Mutations in a nanobody against a putative RNA binding protein

The target is a putative RNA binding protein from Gammaproteobacteria.

Target sequence: MPTLNNSQKRHLKALAHHRKPVVIIGAGGLTPAVMHEILLALDHHELVKIRINTEEREDREAMIVEICEAAEATLVQRIGHIATLFRRNLDSPRIELP

Starting nanobody, numbered sequentially rather than by an antibody scheme: QVQLVESGGGVVQPGRSLRLSCAASGFTFRKSPMGWYRQAPGKQRELVASIFQRGTFISYADSVKGRFTISRDNSKNTMYLQMNSLKPEDTAVYYCARWTSDGPPELGGYDYWGQGTQVTVSS

Backbone model:
């Protein structure tokens, strides 16, 4: 899997700065339905914020690992309850990377 | 070639237990979310239970909560469904399924299915 270099991560962080989370993971946790929502969002936007409303930091970290593996997405940034994910849409790229 | 093989079905009386197994090959099992579906005669397939790659995120249909337990052993490429307190309403063919990032949205992302194993609960 190609990884993002530091310049690319910095670019994606800047683009994401003012974006709002498009998927919220609530009390129901990580389910196939939630995972499907994340995939649709990645296909449409490539760069997506998700909000993970769990109380324990370790649960959020485990959830992010599972999400990134299943979606084949890259974690760009994690701040508190917000994870920023990126996945290139090879058929229809939307975000130019330096 | 992706293969999913269910086993462990049978005919049992109400209140008894069965344990289903799904042997997987042809893909990296430990990286795939998996699920169990069932289909009773004349009905649509329904998702019974799902489990993410490390076994830490599990969900169940309301009709089986507290009675069924899904688990996986990634070292053996196998997923399990322990079915306790079986009821006649649990009678169905049970299928294991693999979730993929490319899966069709209308099918919840599950795109590969086993041949199924029959579970019959009757007095």
């Amino acid at each position: 899997m190609p990884t993002l270099n530091n310049s690319q991560k910095r670019h994606l962080k800047a683009l994401a700065h003012h974006r709002k989370p498009v998927v919220i993971i609530g009390a129901g946790g990580l389910t196939p339905a939630v995972m499907h929502e994340i995939l649709l969002a990645l296909d449409h936007h490539e760069l997506v914020k998700i909000r993970i409303n769990t109380e324990e930091r370790e649960d959020r970290e485990a959830m992010i690992v599972e999400i990134c593996e299943a979606a084949e997405a890259t974690l760009v940034q994690r701040i508190g309850h917000i994870a920023t994910l990126f996945r290139r849409n090879l058929d229809s790229p939307r975000i130019e990377l330096p | 070639q992706v293969q999913l093989v269910e086993s462990g079905g049978g005919v049992v009386q109400p209140g008894r237990s069965l344990r289903l197994s799904c042997a997987a090959s042809g893909f990296t099992f430990r990286k795939s979310p998996m699920g169990w579906y069932r289909q009773a005669p004349g009905k649509q397939r329904e998702l019974v239970a799902s489990i993410f790659q490390r076994g830490t995120f599990i969900s169940y249909a309301d009709s089986v909560k507290g009675r069924f337990t899904i688990s996986r052993d990634n070292s053996k490429n196998t997923m399990y469904l322990q079915m306790n307190s079986l009821k006649p309403e649990d009678t169905a063919v049970y299928y294991c399924a693999r979730w993929t990032s490319d899966g069709p949205p209308e099918l919840g992302g599950y795109d590969y299915w086993g041949q199924g194993t029959q579970v019959t609960v009757s007095s």

Every structure and effect described here is a computed prediction, not a measurement.

Say we put methionine in place of the binder's Phe52, in CDR2, whose ring rests on the target's Leu30, Thr31, Met35 and Glu66. Gain, loss, or no real change in predicted binding? No real change, so the starting design remains the running best. Methionine keeps all those partners but Thr31, and the binder's Gln53 adds a hydrogen bond to the target's Glu69. A flexible hydrophobic chain can apparently stand in for the ring.

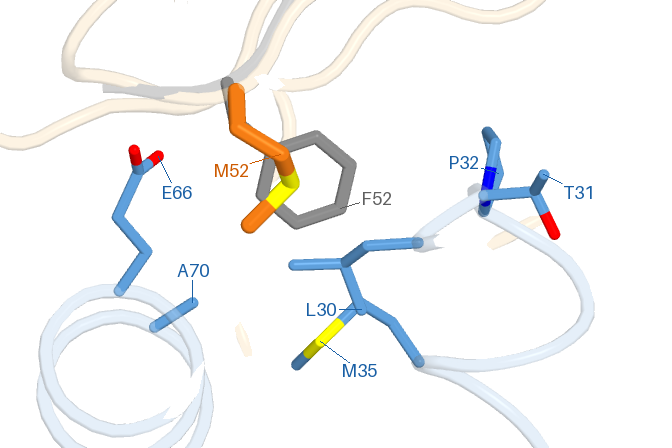
Methionine (orange) in place of Phe52 (gray), with target residues in blue, including Leu30, Thr31, Met35 and Glu66. In every panel, a dashed line is a polar contact in that particular model; the discussion ignores those that don't recur across predictions.

The binder's Asp102, in CDR3, has no lasting contact with the target. Does arginine in its place hurt or help? It helps predicted binding, and this mutant becomes the running best. Arginine only grazes the target's Glu72, so the benefit may come from trading a negative charge for a positive one near an acidic surface.

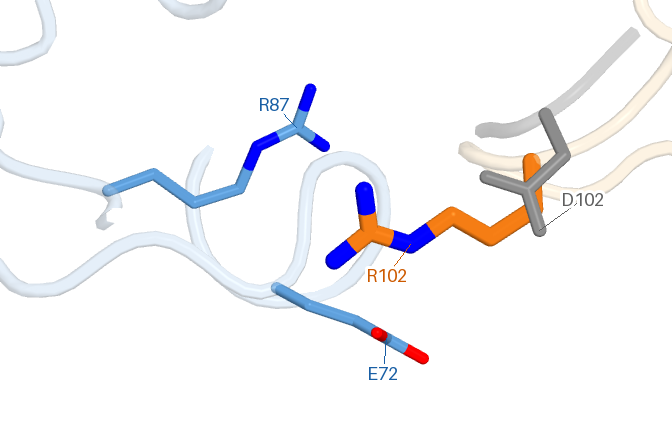
Arginine in place of Asp102, with the target's Glu72 and Arg87.

Would you expect leucine in place of the binder's Phe52, against the target's Leu30, Thr31, Met35 and Glu66, to destabilise the complex? No, predicted stability is about the same, and phenylalanine stays. Like methionine, leucine gives up only Thr31, and probably covers the hydrophobic patch well enough.

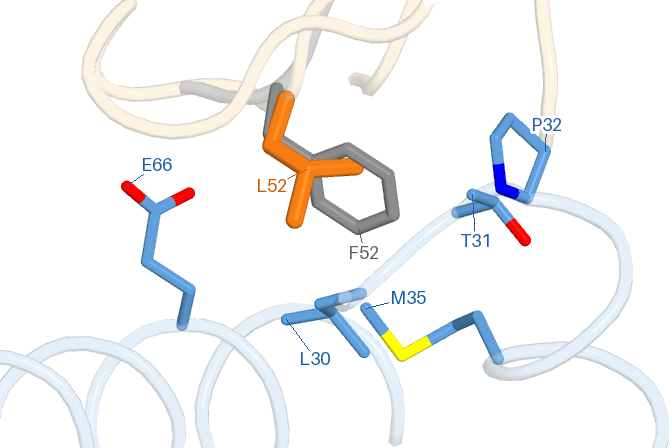
Leucine in place of Phe52, with the target's Leu30, Thr31, Pro32, Met35 and Glu66.

Suppose leucine replaces the binder's Pro105, which leans from CDR3 onto the target's His36. Gain, loss, or no real change? No real change is predicted, so proline stays. Leucine keeps His36 and reaches the target's Leu40, and the binder's Ser101 gains a hydrogen bond to the target's Glu72. But the binder's Gln53 and Arg54 lose their backbone hydrogen bonds to the target's Glu66, perhaps cancelling those gains.

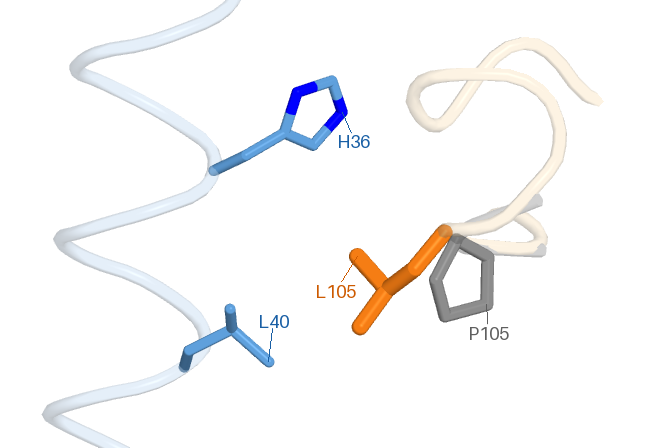
Leucine in place of Pro105, with the target's His36 and Leu40.

The binder's Phe57, in CDR2, lies against the target's Leu30, Ala62, Met63 and Glu66. Does tryptophan in its place hurt or help? It helps modelled binding, and joins Arg102 in the running best. The larger ring keeps those contacts and extends to the target's Gly29, probably filling more of the surface between loop and helix.

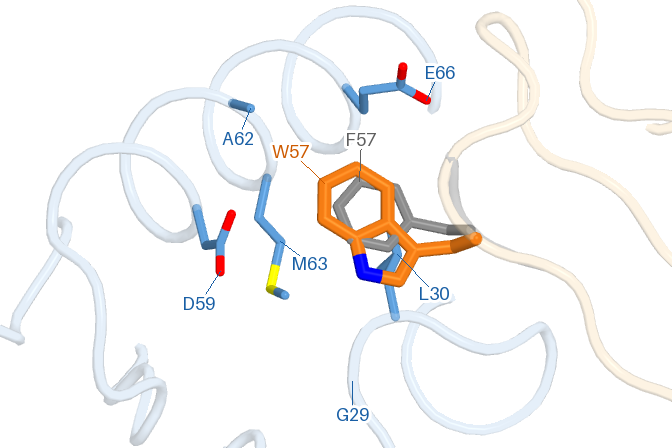
Tryptophan in place of Phe57, with the target's Gly29, Leu30, Ala62, Met63 and Glu66.

The binder's Ser101, in CDR3, touches the target's Leu39 and Ala71. Would threonine in its place destabilise the complex? Yes, the complex is predicted to be less stable, and serine stays. Threonine touches the same residues, so the contacts do not explain the loss.

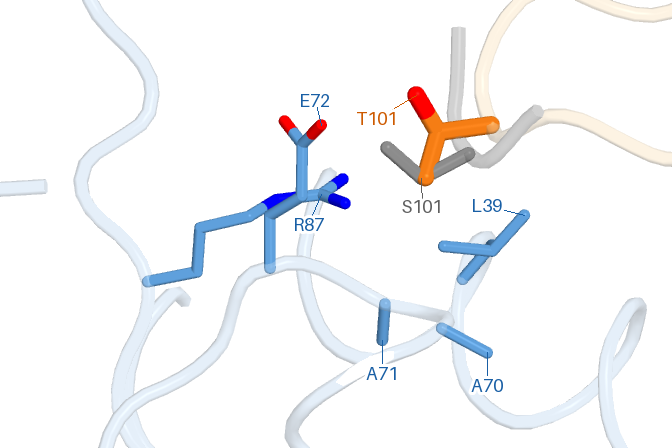
Threonine in place of Ser101, with the target's Leu39, Ala71 and Glu72.

Say we put arginine in place of the binder's Phe52, which now sits against the target's Leu30, Thr31, Pro32 and Met35. Gain, loss, or no real change? A large predicted loss, and the mutation is dropped. The mutant cannot be placed reliably on the target, leaving no contacts to interpret. Burying a charge on this mostly nonpolar patch is plausibly costly.

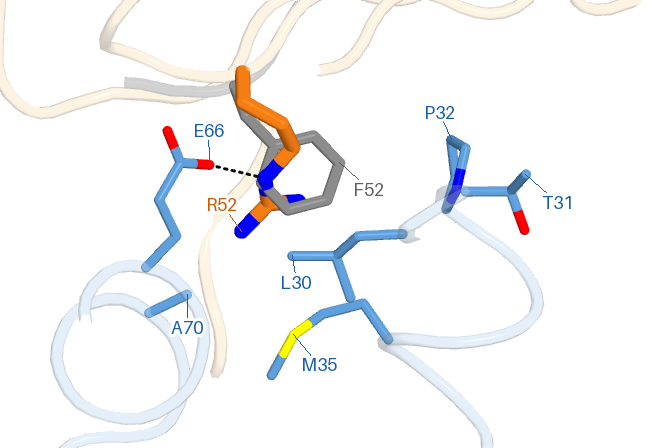
Arginine in place of Phe52, with the target's Leu30, Thr31, Pro32 and Met35.

The binder's Gln53, in CDR2, rests on the target's Glu66, with hydrogen bonds involving the backbone of each. Does arginine in its place hurt or help? It hurts predicted binding, so glutamine stays. Arginine forms salt bridges with the target's Glu66 and Glu69, but those hydrogen bonds disappear. Some contacts form elsewhere, while the binder's Pro33, Arg54 and Trp57 lose their packing against the target's Ala70, Glu66 and Gly29, respectively. The charge pairing seems not to repay the disturbed fit.

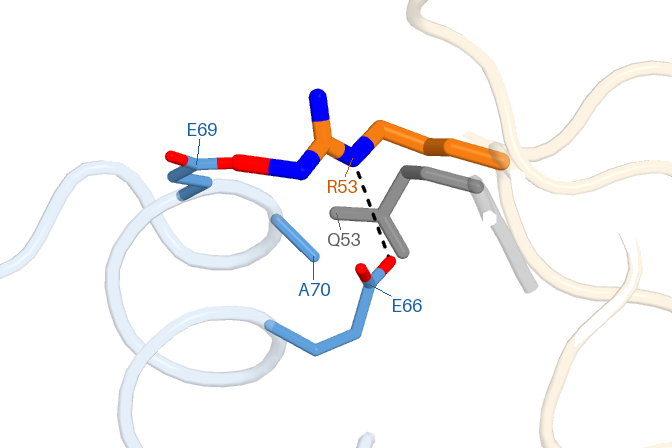
Arginine in place of Gln53, with the target's Glu66, Glu69 and Ala70.

Would you expect serine in place of that same Gln53, hydrogen-bonded to the target's Glu66, to destabilise the complex? No, computed stability hardly moves, and the running best is unchanged. Serine bonds to Glu66 through both backbone and side chain. The binder's Pro33 and Arg54 lose packing here too, which suggests that the missing hydrogen bonds matter more in the arginine mutant.

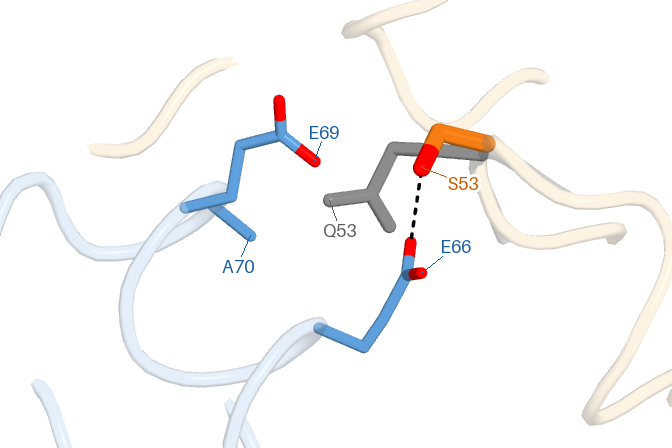
Serine in place of Gln53, with the target's Glu66, Glu69 and Ala70.

Now put lysine in place of the binder's Thr56, a CDR2 residue that just brushes the target's Glu66. Gain, loss, or no real change? A large predicted gain, and Lys56 enters the running best. Lysine lies against the target's Asp59 and forms a salt bridge with it. Its length probably brings a positive charge to an acid that threonine cannot reach, with no contacts lost elsewhere.

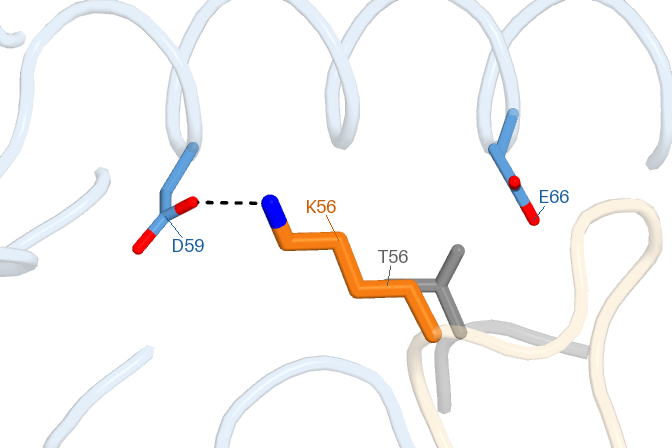
Lysine in place of Thr56, with the target's Asp59 and Glu66.

The binder's Ser59, in CDR2, makes only glancing contact with the target's Thr31 and Pro32. Does tyrosine in its place hurt or help? It hurts modelled binding and is not kept. The ring does settle against Pro32, so the contacts leave the loss unexplained, though its bulk may be awkward here.

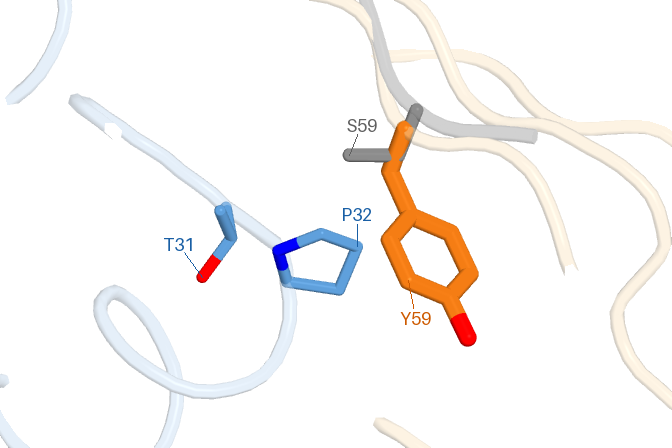
Tyrosine in place of Ser59, with the target's Thr31 and Pro32.

The binder's Arg30, in CDR1, scarcely reaches the target's Glu69. Would glutamate in its place destabilise the complex? No, predicted stability is about the same, and arginine stays. Glutamate's contact with Glu69 is just as faint. This position is probably too peripheral for even a charge reversal to count.

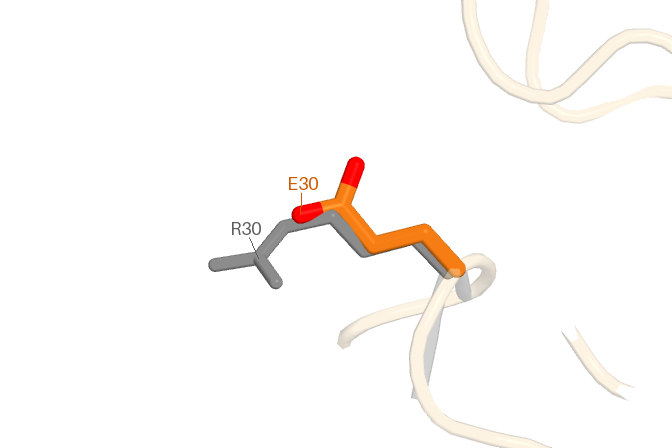
Glutamate in place of Arg30, with no target residue near enough to be drawn.

Say lysine replaces the binder's Gln53, the hydrogen-bonding partner of the target's Glu66. Gain, loss, or no real change? A large loss in predicted binding, so glutamine remains. Lysine keeps a backbone hydrogen bond to Glu66 and forms a salt bridge with the target's Glu69, but no longer bonds to the backbone of Glu66. The binder's Arg54 also loses its backbone bond and packing there, and its Pro33 leaves the target's Ala70. As with arginine, a long positive chain appears to upset the hydrogen-bond network.

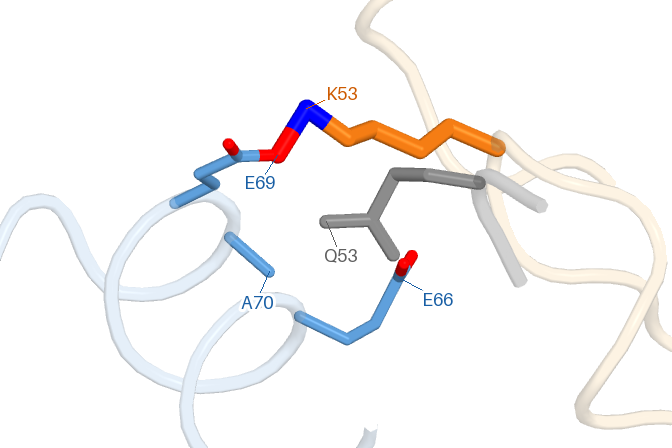
Lysine in place of Gln53, with the target's Glu66, Glu69 and Ala70.

Return to the binder's Phe52, on the target's Leu30, Thr31, Pro32 and Met35. Does valine in its place hurt or help? It greatly hurts predicted binding and is discarded. The binder adopts a different pose, with valine against the target's Leu39. This short, branched side chain probably cannot fill the space the ring leaves.

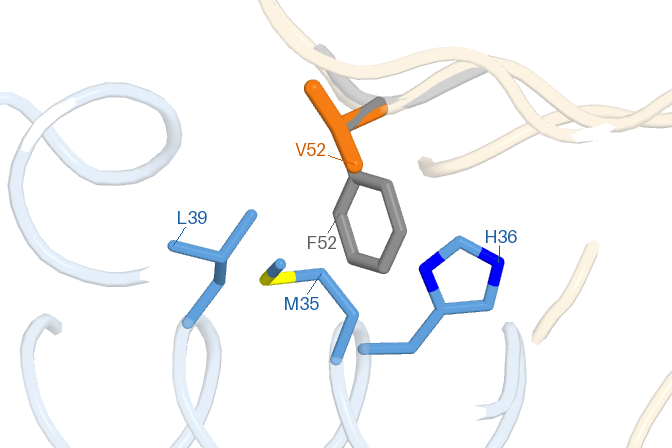
Valine in place of Phe52, with the earlier binder overlaid on the mutant's pose and the target's Met35, His36 and Leu39 shown.

Would you expect tyrosine in place of the binder's Phe52, on that same patch, to destabilise the complex? Yes, the predicted destabilisation is large, and phenylalanine stays. No dependable binding arrangement emerges. Tyrosine adds only a hydroxyl, so the site may lack either the room or a hydrogen-bonding partner for it.

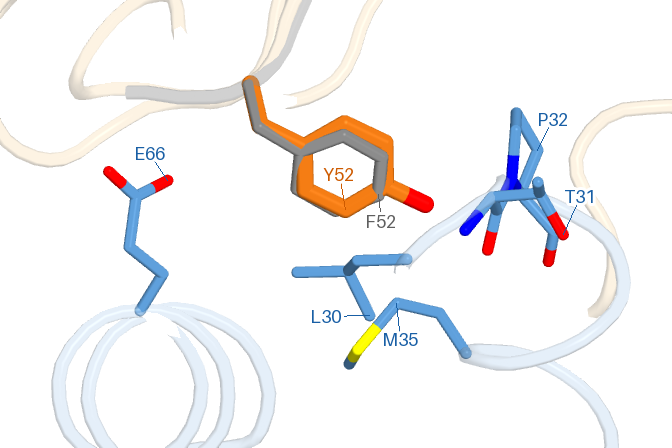
Tyrosine in place of Phe52, overlaid on the earlier design's pose, with the target's Leu30, Thr31, Pro32 and Met35.

Suppose glycine replaces the binder's Ser59, which skims the target's Thr31 and Pro32. Gain, loss, or no real change? No real change is computed, and serine remains. Glycine makes no persistent contact, while the binder's Pro105 meets the target's His36. The serine side chain seems to contribute little.

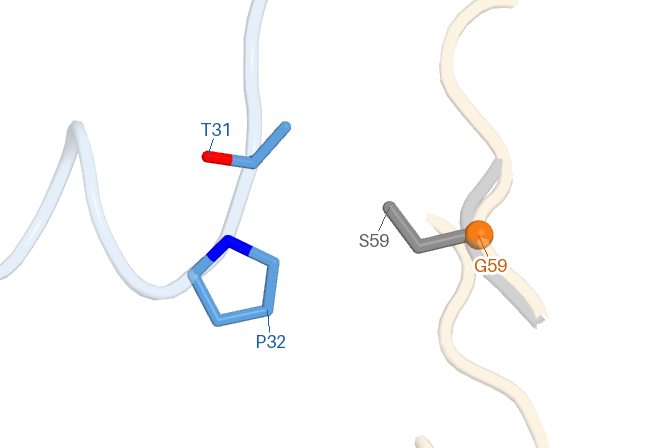
Glycine in place of Ser59, with the target's Thr31 and Pro32.

The binder's Arg54, in CDR2, forms salt bridges with the target's Glu66 and Glu69 and a backbone hydrogen bond to Glu66. Does tyrosine in its place hurt or help? It hurts predicted binding, so arginine stays. Tyrosine touches both glutamates and hydrogen-bonds to Glu69, and the binder's Lys56 gains contact with the target's Ala62. That is probably too little to replace the lost salt bridges and backbone bond.

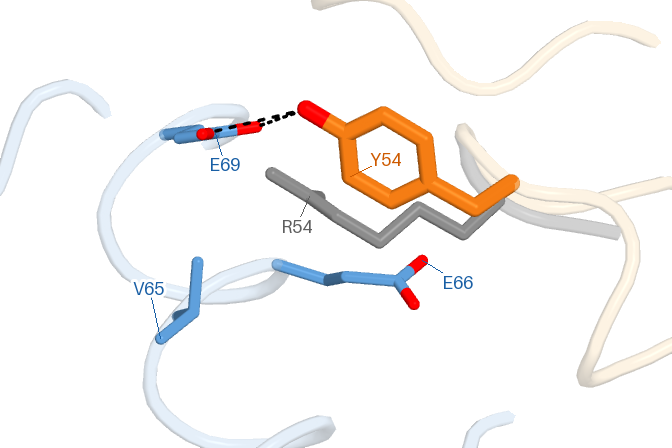
Tyrosine in place of Arg54, with the target's Val65, Glu66 and Glu69.

Would isoleucine in place of the binder's Phe52, against the target's Leu30, Thr31, Pro32 and Met35, destabilise the complex? Yes, the modelled complex is far less stable, and the mutation is dropped. The binder shifts, leaving isoleucine on Pro32 alone. Its Pro33 and Trp99 lose the target's Ala70 and its Trp57 loses the target's Gly29, though Trp99 gains the target's His36. Branching next to the backbone, shared with valine, may be the trouble. The comparison with leucine is imperfect, however, because that mutant has neither Trp57 nor Lys56.

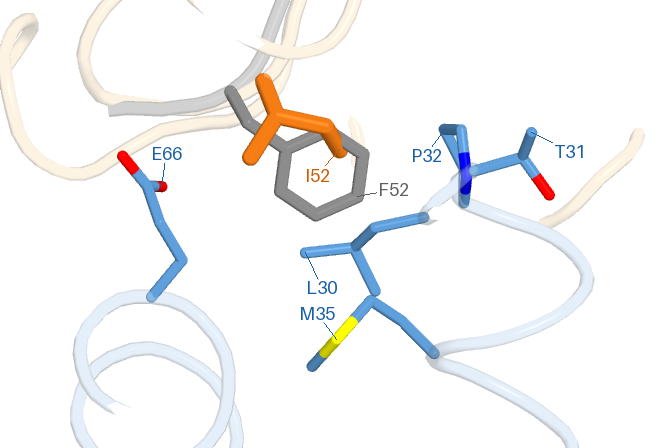
Isoleucine in place of Phe52, with the target's Leu30, Thr31, Pro32 and Met35.

The best design overall carries lysine in place of Thr56, tryptophan in place of Phe57 and arginine in place of Asp102. It is predicted to bind far better than the starting nanobody, and its interface is modelled with confidence.

Final sequence: QVQLVESGGGVVQPGRSLRLSCAASGFTFRKSPMGWYRQAPGKQRELVASIFQRGKWISYADSVKGRFTISRDNSKNTMYLQMNSLKPEDTAVYYCARWTSRGPPELGGYDYWGQGTQVTVSS

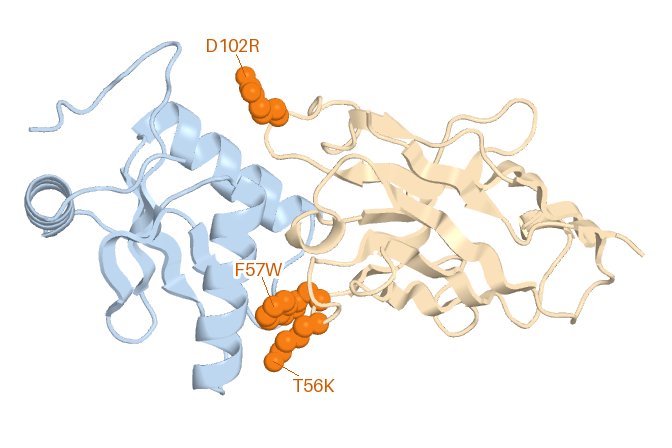
The whole final complex, with the target in pale blue, the binder in pale orange and the side chains that differ from the start as orange spheres.

So what does this target want from a binder? The predictions favour a CDR2 that combines hydrophobic packing with well-placed positive charge. Binder position 52 needs a nonpolar side chain on the target's Leu30 and Met35: phenylalanine serves, as do methionine and leucine in the earlier designs. At position 57, tryptophan is favoured, spanning the target's Gly29 and Leu30 and the helix bearing Ala62, Met63 and Glu66.

Along the acidic surface, the predictions favour the binder's Lys56 for the target's Asp59, its Arg54 for the target's Glu66 and Glu69, and arginine over aspartate at its position 102, near the target's Glu72. Binder position 53 does best with a neutral hydrogen-bonding residue, glutamine or serine. The binder's Pro33, Ser50 and Trp99 complete the packing, though no mutant tests them, and its Ser101 touches the target's Leu39 and Ala71 and hydrogen-bonds to Glu72.

In the binder, the predictions argue against arginine, tyrosine, valine or isoleucine at 52, long positive chains at 53, tyrosine at 54 or 59, and threonine at 101. A new salt bridge appears to pay when it leaves the hydrogen bonds around the target's Glu66 intact.